Biochemist: The target is a putative restriction endonuclease domain-containing protein from Cyanophyceae.

Target sequence: MKAARSAAFKNFSGLLKASIDCINQVVEDLKIACAFTELRCTFGDASIVPDICVFRWERIPRDRDEQIANKFLIYPDWTIEILSPKQSPNKVLANILHCIENGTELGWMLDPEEQNIFVISSDRRIQMYTGSQSVLVLSGVDLTLTVTQIFDWLNF

Starting minibinder: KDKDKDKDKDKDKDKDKKKKDKILIELAALVIEVYYLFRKFQTDKGVPTISLDDIEYPSDVKKMIEKIEKAEKKLIEQLLNQ

Modelled complex:
């Protein structure tokens, strides 16, 4: 018997992979920034594991051999969280706000069910993006993405 | 030893921060609810940016939400009575 495929797992994994590839194609080779999936970040007396976090190149912790450190004890510059189906936004907002209140520049909350993206900025402004609107990205990153483009990653 | 006094200061500071963080999270969640209500009534006009710093109390946002919901209910009742 074939097991029923979980659309939620497929869409989540696909969105993560496409998001990290898209960001890193623009920033990694130029040493502007680097995106990570499910990286534990410990700061402000708490740990969070964002779905995606982005660090400016100079902020990536490194050990004595210039290798990326095993522990990130610093806030990311850009935090991206994806709502699960029927998930209350409160837990996701708590993580994003923990980031913002400790120095993070930009937070995204993706809602695949409603096809929108909430942006929370370092000055505590919240904006909702939908459709063909270009979503605010981390400053200094030469990337133009619409909400439709981001969620089209789920439909391929 | 004065470590107990330092712990009490740290506990009070942590308590105040926890309270502020809880309020900020509640405000953000209410703002998200406002955006979903605007989308429910949505024309093709953009939704404004909302600053959490412009909102002193969660009750102010809850009152706005109640007003929006009441207006929706009244409109639905008017349509059903035509």
């Amino acid at each position: 018997m074939k097991a029923a495929r979980s659309a939620a797992f497929k869409n989540f994994s696909g969105l993560l992979k496409a998001s990290i590839d898209c960001i890193n194609q623009v920033v990694e080779d130029l040493k502007i920034a680097c995106a990570f999936t499910e990286l534990r970040c410990t700061f402000g007396d708490a740990s969070i594991v964002p779905d995606i976090c982005v660090f400016r190149w100079e902020r990536i912790p490194r050990d004595r051999d210039e290798q990326i450190a095993n522990k990130f004890l610093i806030y990311p510059d850009w935090t991206i969280e994806i709502l699960s189906p029927k998930q209350s936004p409160n837990k996701v907002l708590a993580n994003i706000l923990h980031c913002i209140e400790n120095g993070t520049e930009l937070g995204w909350m993706l809602d695949p069910e409603e096809q929108n993206i909430f942006v929370i900025s370092s000055d505590r402004r919240i904006q909702m993006y939908t459709g063909s609107q270009s979503v605010l990205v981390l400053s200094g990153v030469d990337l133009t993405l619409t909400v439709t483009q981001i969620f089209d990653w789920l439909n391929f | 030893k004065d470590k107990d006094k330092d712990k009490d200061k740290d506990k009070d500071k942590d308590k105040d921060k926890k309270k502020k963080d809880k309020i900020l999270i509640e405000l953000a969640a209410l703002v998200i609810e406002v955006y979903y209500l605007f989308r429910k009534f949505q024309t093709d006009k953009g939704v404004p940016t909302i600053s959490l710093d412009d909102i002193e109390y969660p009750s102010d946002v809850k009152k706005m939400i109640e007003k929006i919901e009441k207006a929706e209910k009244k409109l639905i009742e008017q349509l059903l009575n035509q």

Structural biologist: All the structures and binding effects here come from prediction, not from laboratory measurement.

Biochemist: The first mutant changes the binder's Y to R at position 35 and D to E at position 53. What do the original residues touch?

Structural biologist: Y35, on the first helix, lies against target F118, I126, Q127 and M128 and hydrogen-bonds to the I126 backbone. D53, in a loop, forms a salt bridge with target R124. The mutant is predicted to bind far worse. No reliable pose emerges, but arginine's charge probably suits that greasy patch poorly.

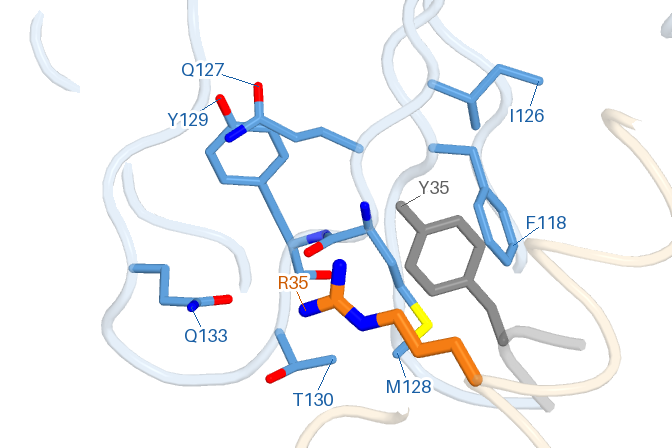
Y to R at position 35, overlaid on the earlier pose near target F118, I126 and M128, with the old side chain gray, the new one orange and target residues blue. Throughout, dashed lines are the polar contacts of just the one model drawn; only those that persist from model to model count as bonds in the text.

Biochemist: What about Y to K at position 36 with I to V at position 50?

Structural biologist: Y36 hydrogen-bonds to target D111 and rests on E114, N116 and F118, while I50 pairs backbone to backbone with target I126. The modelled interaction gets weaker. The placement is uncertain, though lysine may be a poor substitute for the ring's broad surface.

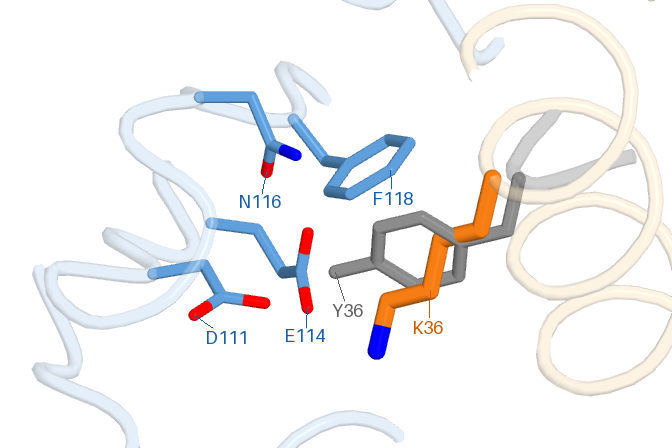
Y to K at position 36, beside target D111, E114, N116 and F118.

Biochemist: And I to Y at position 25, with T to R at position 49?

Structural biologist: I25 touches the target helix at A94 and L97. T49 sits against target R125 and Q127, hydrogen-bonding to the latter. The calculation strongly disfavors this pair and settles on no clear pose. Tyrosine could crowd the helix, or arginine could repel R125.

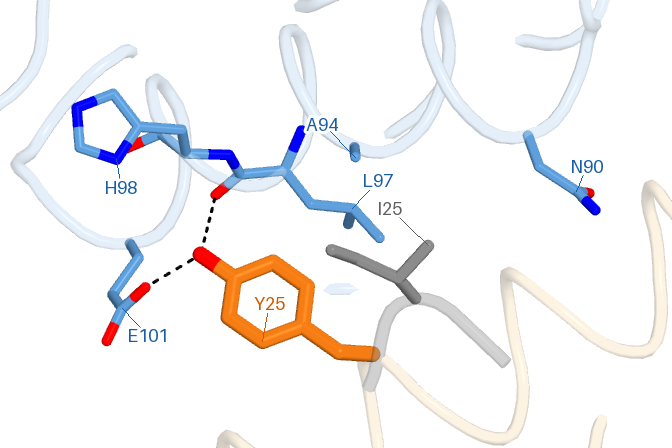
I to Y at position 25, near target A94 and L97.

Biochemist: Take L to M at position 24 and V to I at position 31.

Structural biologist: L24 meets target L97, E101 and R124, and V31 meets I126. Conservative as they are, the changes are predicted to destabilize the complex greatly. Without a trustworthy pose, the contacts offer no explanation.

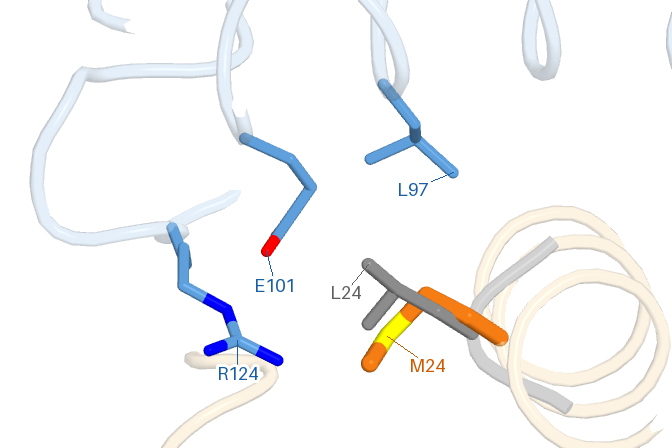
L to M at position 24, beside target L97, E101 and R124.

Biochemist: How about A to E at position 29 and S to N at position 51?

Structural biologist: A29 only grazes target N90 and L93, and S51 leans on target R125. Predicted binding is worse. The geometry is unresolved, but a charge near L93 might be unwelcome.

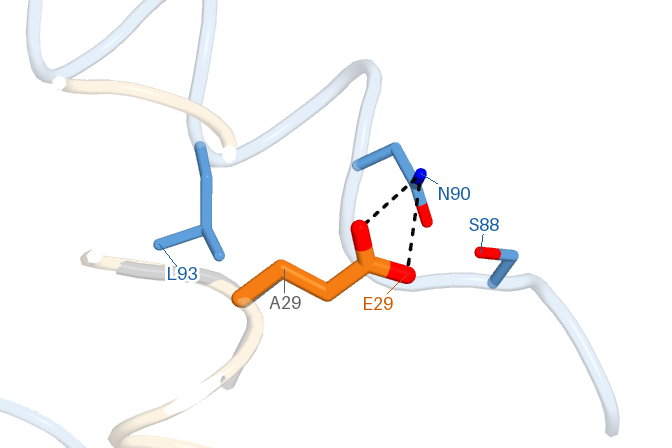
A to E at position 29, near target S88, N90 and L93.

Biochemist: Suppose we have I to R at position 25, plus D to E at position 53.

Structural biologist: These alter the contact with target A94 and L97 and the salt bridge to R124. The calculation disfavors the mutant, leaving its pose in doubt. Like tyrosine, arginine may be too large at 25.

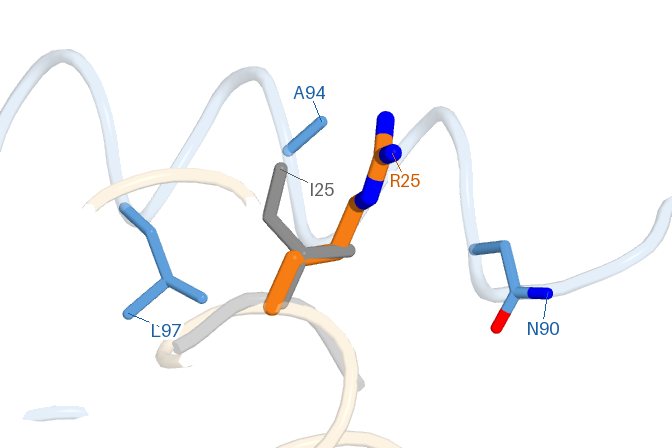
I to R at position 25, near target N90, A94 and L97.

Biochemist: What happens with I to L at position 32 and I to T at position 50?

Structural biologist: I32 nestles against target M109 and F118, and I50 provides the backbone pairing with I126. The modelled interaction gets much weaker, with no dependable pose. Leucine branches differently and may fit that surface less well.

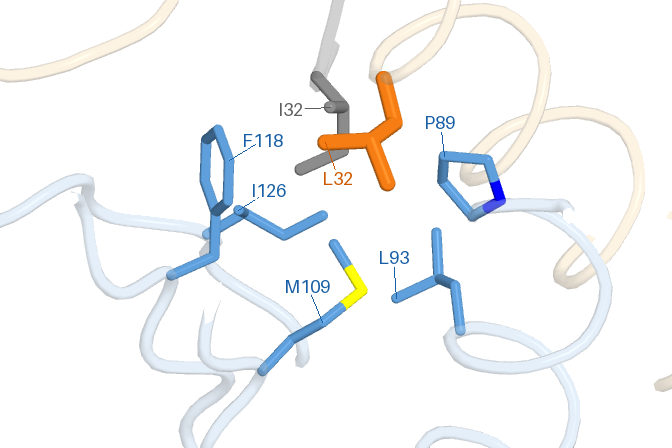
I to L at position 32, near target L93, M109 and F118.

Biochemist: And I to L at position 32 with I to E at position 50?

Structural biologist: The same contacts are at stake, and this mutant too is predicted to bind far worse, without a convincing pose. The shared leucine is suspect, but every replacement at 50 also reduces hydrophobic bulk, which might support the loop.

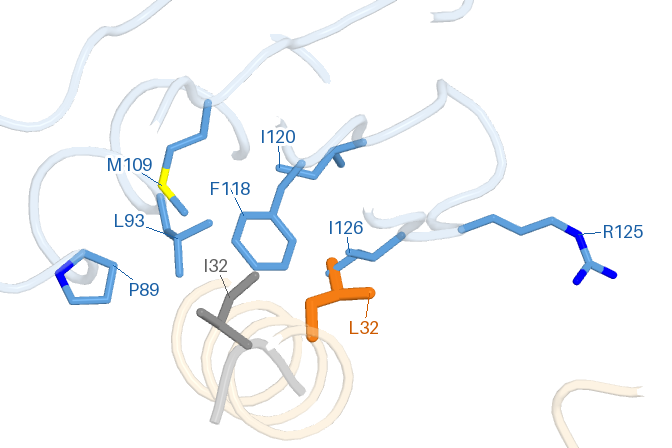
I to L at position 32, overlaid on the earlier pose near target M109, F118 and I126.

Biochemist: Consider R to N at position 39 and S to D at position 51.

Structural biologist: R39 hydrogen-bonds to the backbone of target E114 and touches M128, while S51 contacts R125. The pair is predicted to destabilize the complex. I can't place it reliably, but asparagine probably lacks arginine's reach.

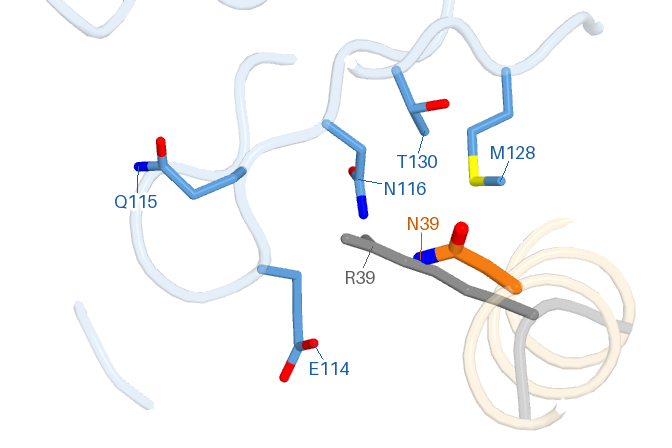
R to N at position 39, near target E114 and M128.

Biochemist: What of Y to R at position 35 with D to I at position 53?

Structural biologist: Y35 covers the target's F118, I126 and M128 patch, and D53 pairs with R124. The mutant is heavily disfavored by the calculation. Its pose is uncertain, but it brings charge to the patch again, and isoleucine cannot form a salt bridge.

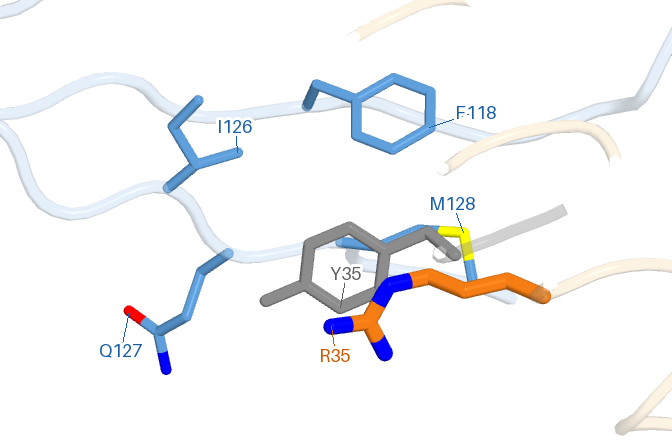
Y to R at position 35, overlaid on the earlier pose by target F118, I126, Q127 and M128.

Biochemist: And A to V at position 28, with D to L at position 53?

Structural biologist: A28 sits against target L93, and D53 against R124. Predicted binding is much worse, again with no firm pose. Crowding at 28 and the missing acid are both plausible causes. The starting design is still the running best.

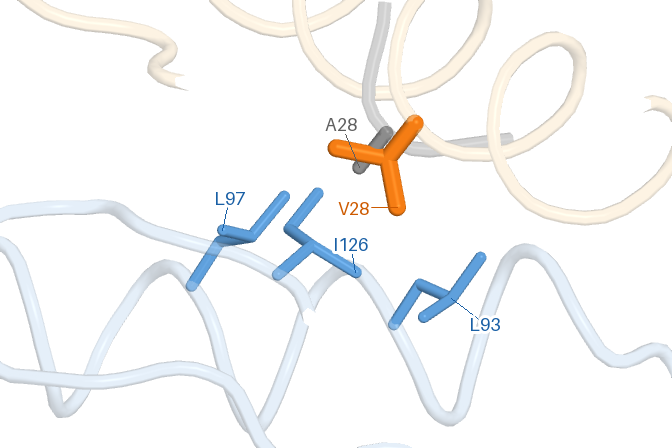
A to V at position 28, near target L93, L97 and I126.

Biochemist: How does D to H at position 21 fare with I to V at position 25?

Structural biologist: D21 has no consistent target contact, and I25 touches A94 and L97. The modelled interaction gets stronger, making this the running best. H21 lies along target A94, L97, H98 and E101 and hydrogen-bonds to E101, while V25 keeps isoleucine's partners. Replacing an acid near E101 with a hydrogen-bonding ring likely helps, though neither change appears alone.

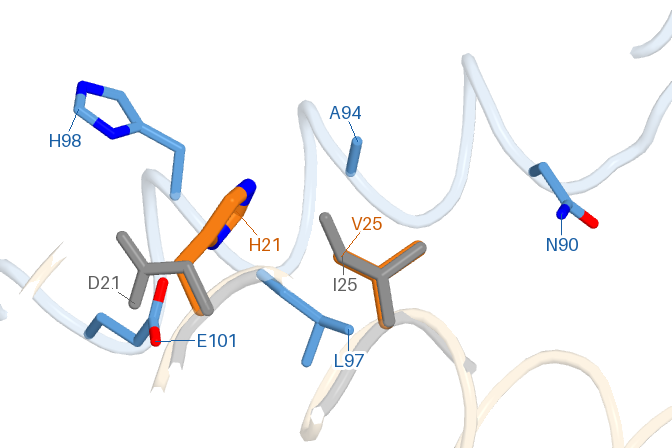
D to H at position 21 and I to V at position 25, beside target A94, L97, H98 and E101.

Biochemist: On that design, what about A to W at position 28 and I to T at position 32?

Structural biologist: Both residues touch target L93, and I32 also meets M109 and F118. The calculation strongly disfavors the mutant and yields no credible pose. Tryptophan may overfill its site, while threonine makes a hydrophobic contact smaller and more polar.

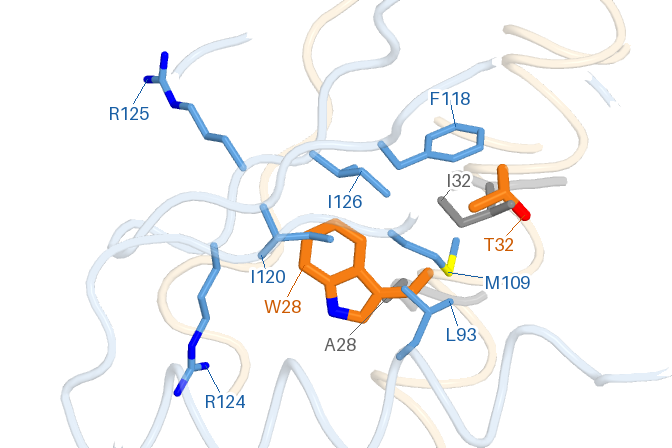
A to W at position 28 and I to T at position 32, near target L93, M109 and F118.

Biochemist: And Y to M at position 35, with S to T at position 51?

Structural biologist: Y35 covers target F118, I126 and M128 and bonds to the I126 backbone. S51 now just brushes target D123, R124 and R125. This mutant is predicted to bind far better and becomes the running best. M35 covers the same patch plus Q127, and T51 rests on R125. Binder L24, V25 and A28 gain target contacts, while H21 leaves A94 and L97. The tyrosine's hydrogen bond seems dispensable, and flexible, nonpolar methionine may fit better, but threonine could share the credit.

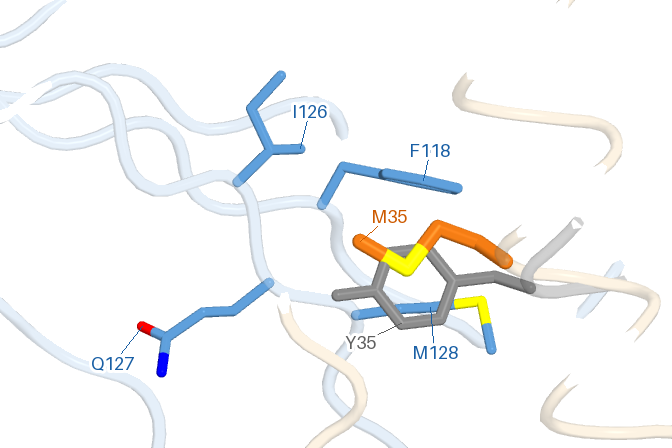
Y to M at position 35, against target F118, I126, Q127 and M128.

Biochemist: From there, take V to T at position 47 and D to W at position 53.

Structural biologist: V47 touches target Q127 and Y129, and D53 now only skims R124. The changes are predicted to destabilize the complex severely. T47 shifts to target M128, and W53 hardly engages R124. The new contacts of binder L24, V25 and A28 disappear as H21 regains its own. Losing the acid near R124 may matter, but the contacts don't explain so large a drop.

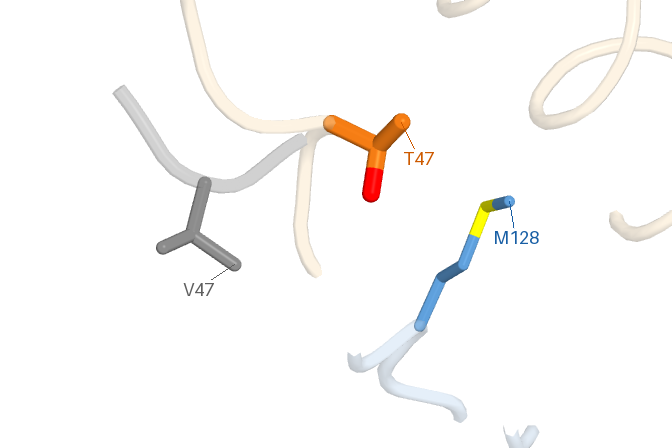
V to T at position 47 near target M128, with the old binder overlaid on the new pose.

Biochemist: What about A to Y at position 28 and G to T at position 46?

Structural biologist: A28 fits against target N90, L93 and A94, while G46 grazes Q133. The modelled interaction weakens. Y28 reaches target L93, L97, I120 and I126, and the T46 backbone bonds to Q133, but binder L24 loses A94 and L97. The ring probably displaces existing packing.

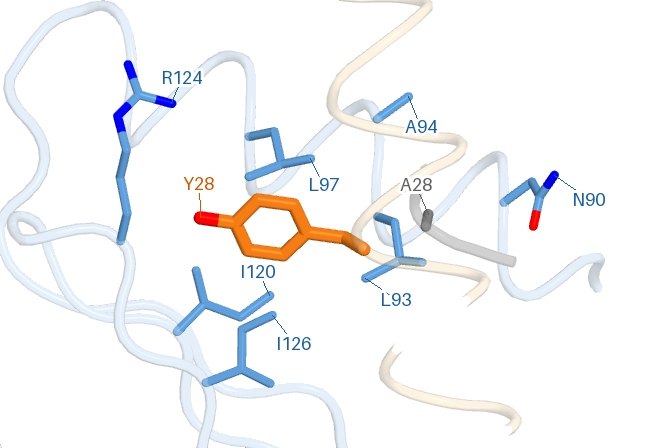
A to Y at position 28, among target L93, L97, I120 and I126.

Biochemist: And A to R at position 28, with A to P at position 29?

Structural biologist: Both alanines touch target N90, and A28 also meets L93 and A94. Predicted binding is far worse. R28 hydrogen-bonds to N90 and stretches along L93, A94 and L97, but P29 scarcely reaches N90, and binder V25 loses target N90 and K91. Bulk at 28 may again interfere, and proline tends to distort a helix.

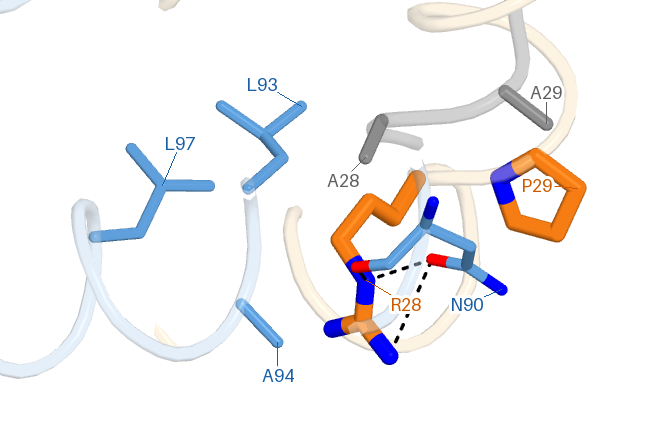
A to R at position 28 and A to P at position 29, beside target N90, L93, A94 and L97.

Biochemist: What about Q to S at position 42 and G to N at position 46?

Structural biologist: Both are in the loop, where Q42 has no steady target partner and G46 brushes Q133. The calculation favors this mutant, so it becomes the running best. Neither new residue holds a target contact. Elsewhere, binder H21 gains a hydrogen bond to the target's A94 backbone while some helix packing is lost. The contacts don't account for the gain, which might reflect loop shape.

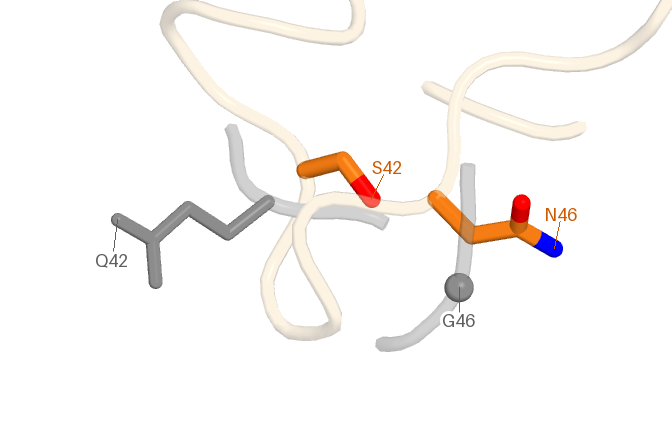
Q to S at position 42 and G to N at position 46, with the old binder overlaid on the new pose and no target residue near enough to draw.

Biochemist: Which design is best overall?

Structural biologist: That one, carrying H21, V25, M35, S42, N46 and T51. It has a confidently modelled interface and is predicted to bind far better than the start.

Final sequence: KDKDKDKDKDKDKDKDKKKKHKILVELAALVIEVMYLFRKFSTDKNVPTITLDDIEYPSDVKKMIEKIEKAEKKLIEQLLNQ

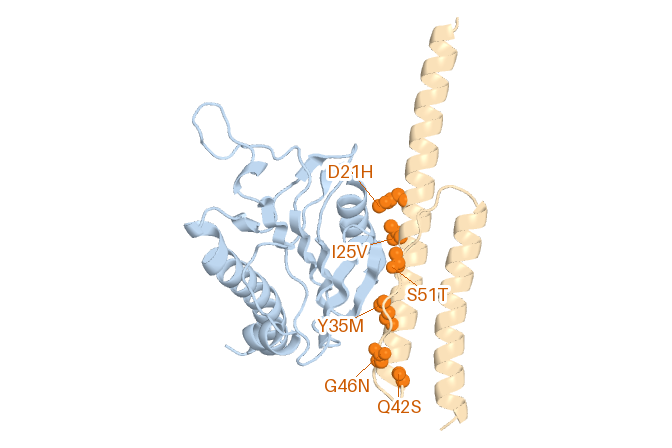
The final complex, with the target pale blue, the binder pale orange and side chains that differ from the start as orange spheres.

Biochemist: So what does this target want from a binder?

Structural biologist: The predictions favor a helix with closely fitted, mostly nonpolar side chains. Binder L24 and V25 lie on the target helix around L93, A94 and L97, while V31, I32 and M35 cover the patch formed by M109, F118, I126 and M128. Hydrogen bonds flank that core, from binder H21 to target E101, Y36 to D111 and R39 to the E114 backbone.

They also favor a loop running along the target's strand. Binder I50 and L52 pair with the backbones of target I126 and R124, T49 and T51 lean on R125, and an acid sits near R124, with D54 making the final salt bridge.

They disfavor enlarging binder A28, placing long or bulky residues at 25, charge at 35 or proline at 29, and replacing I32, I50 or D53. Since every change comes with a partner, these preferences for single positions remain inferences.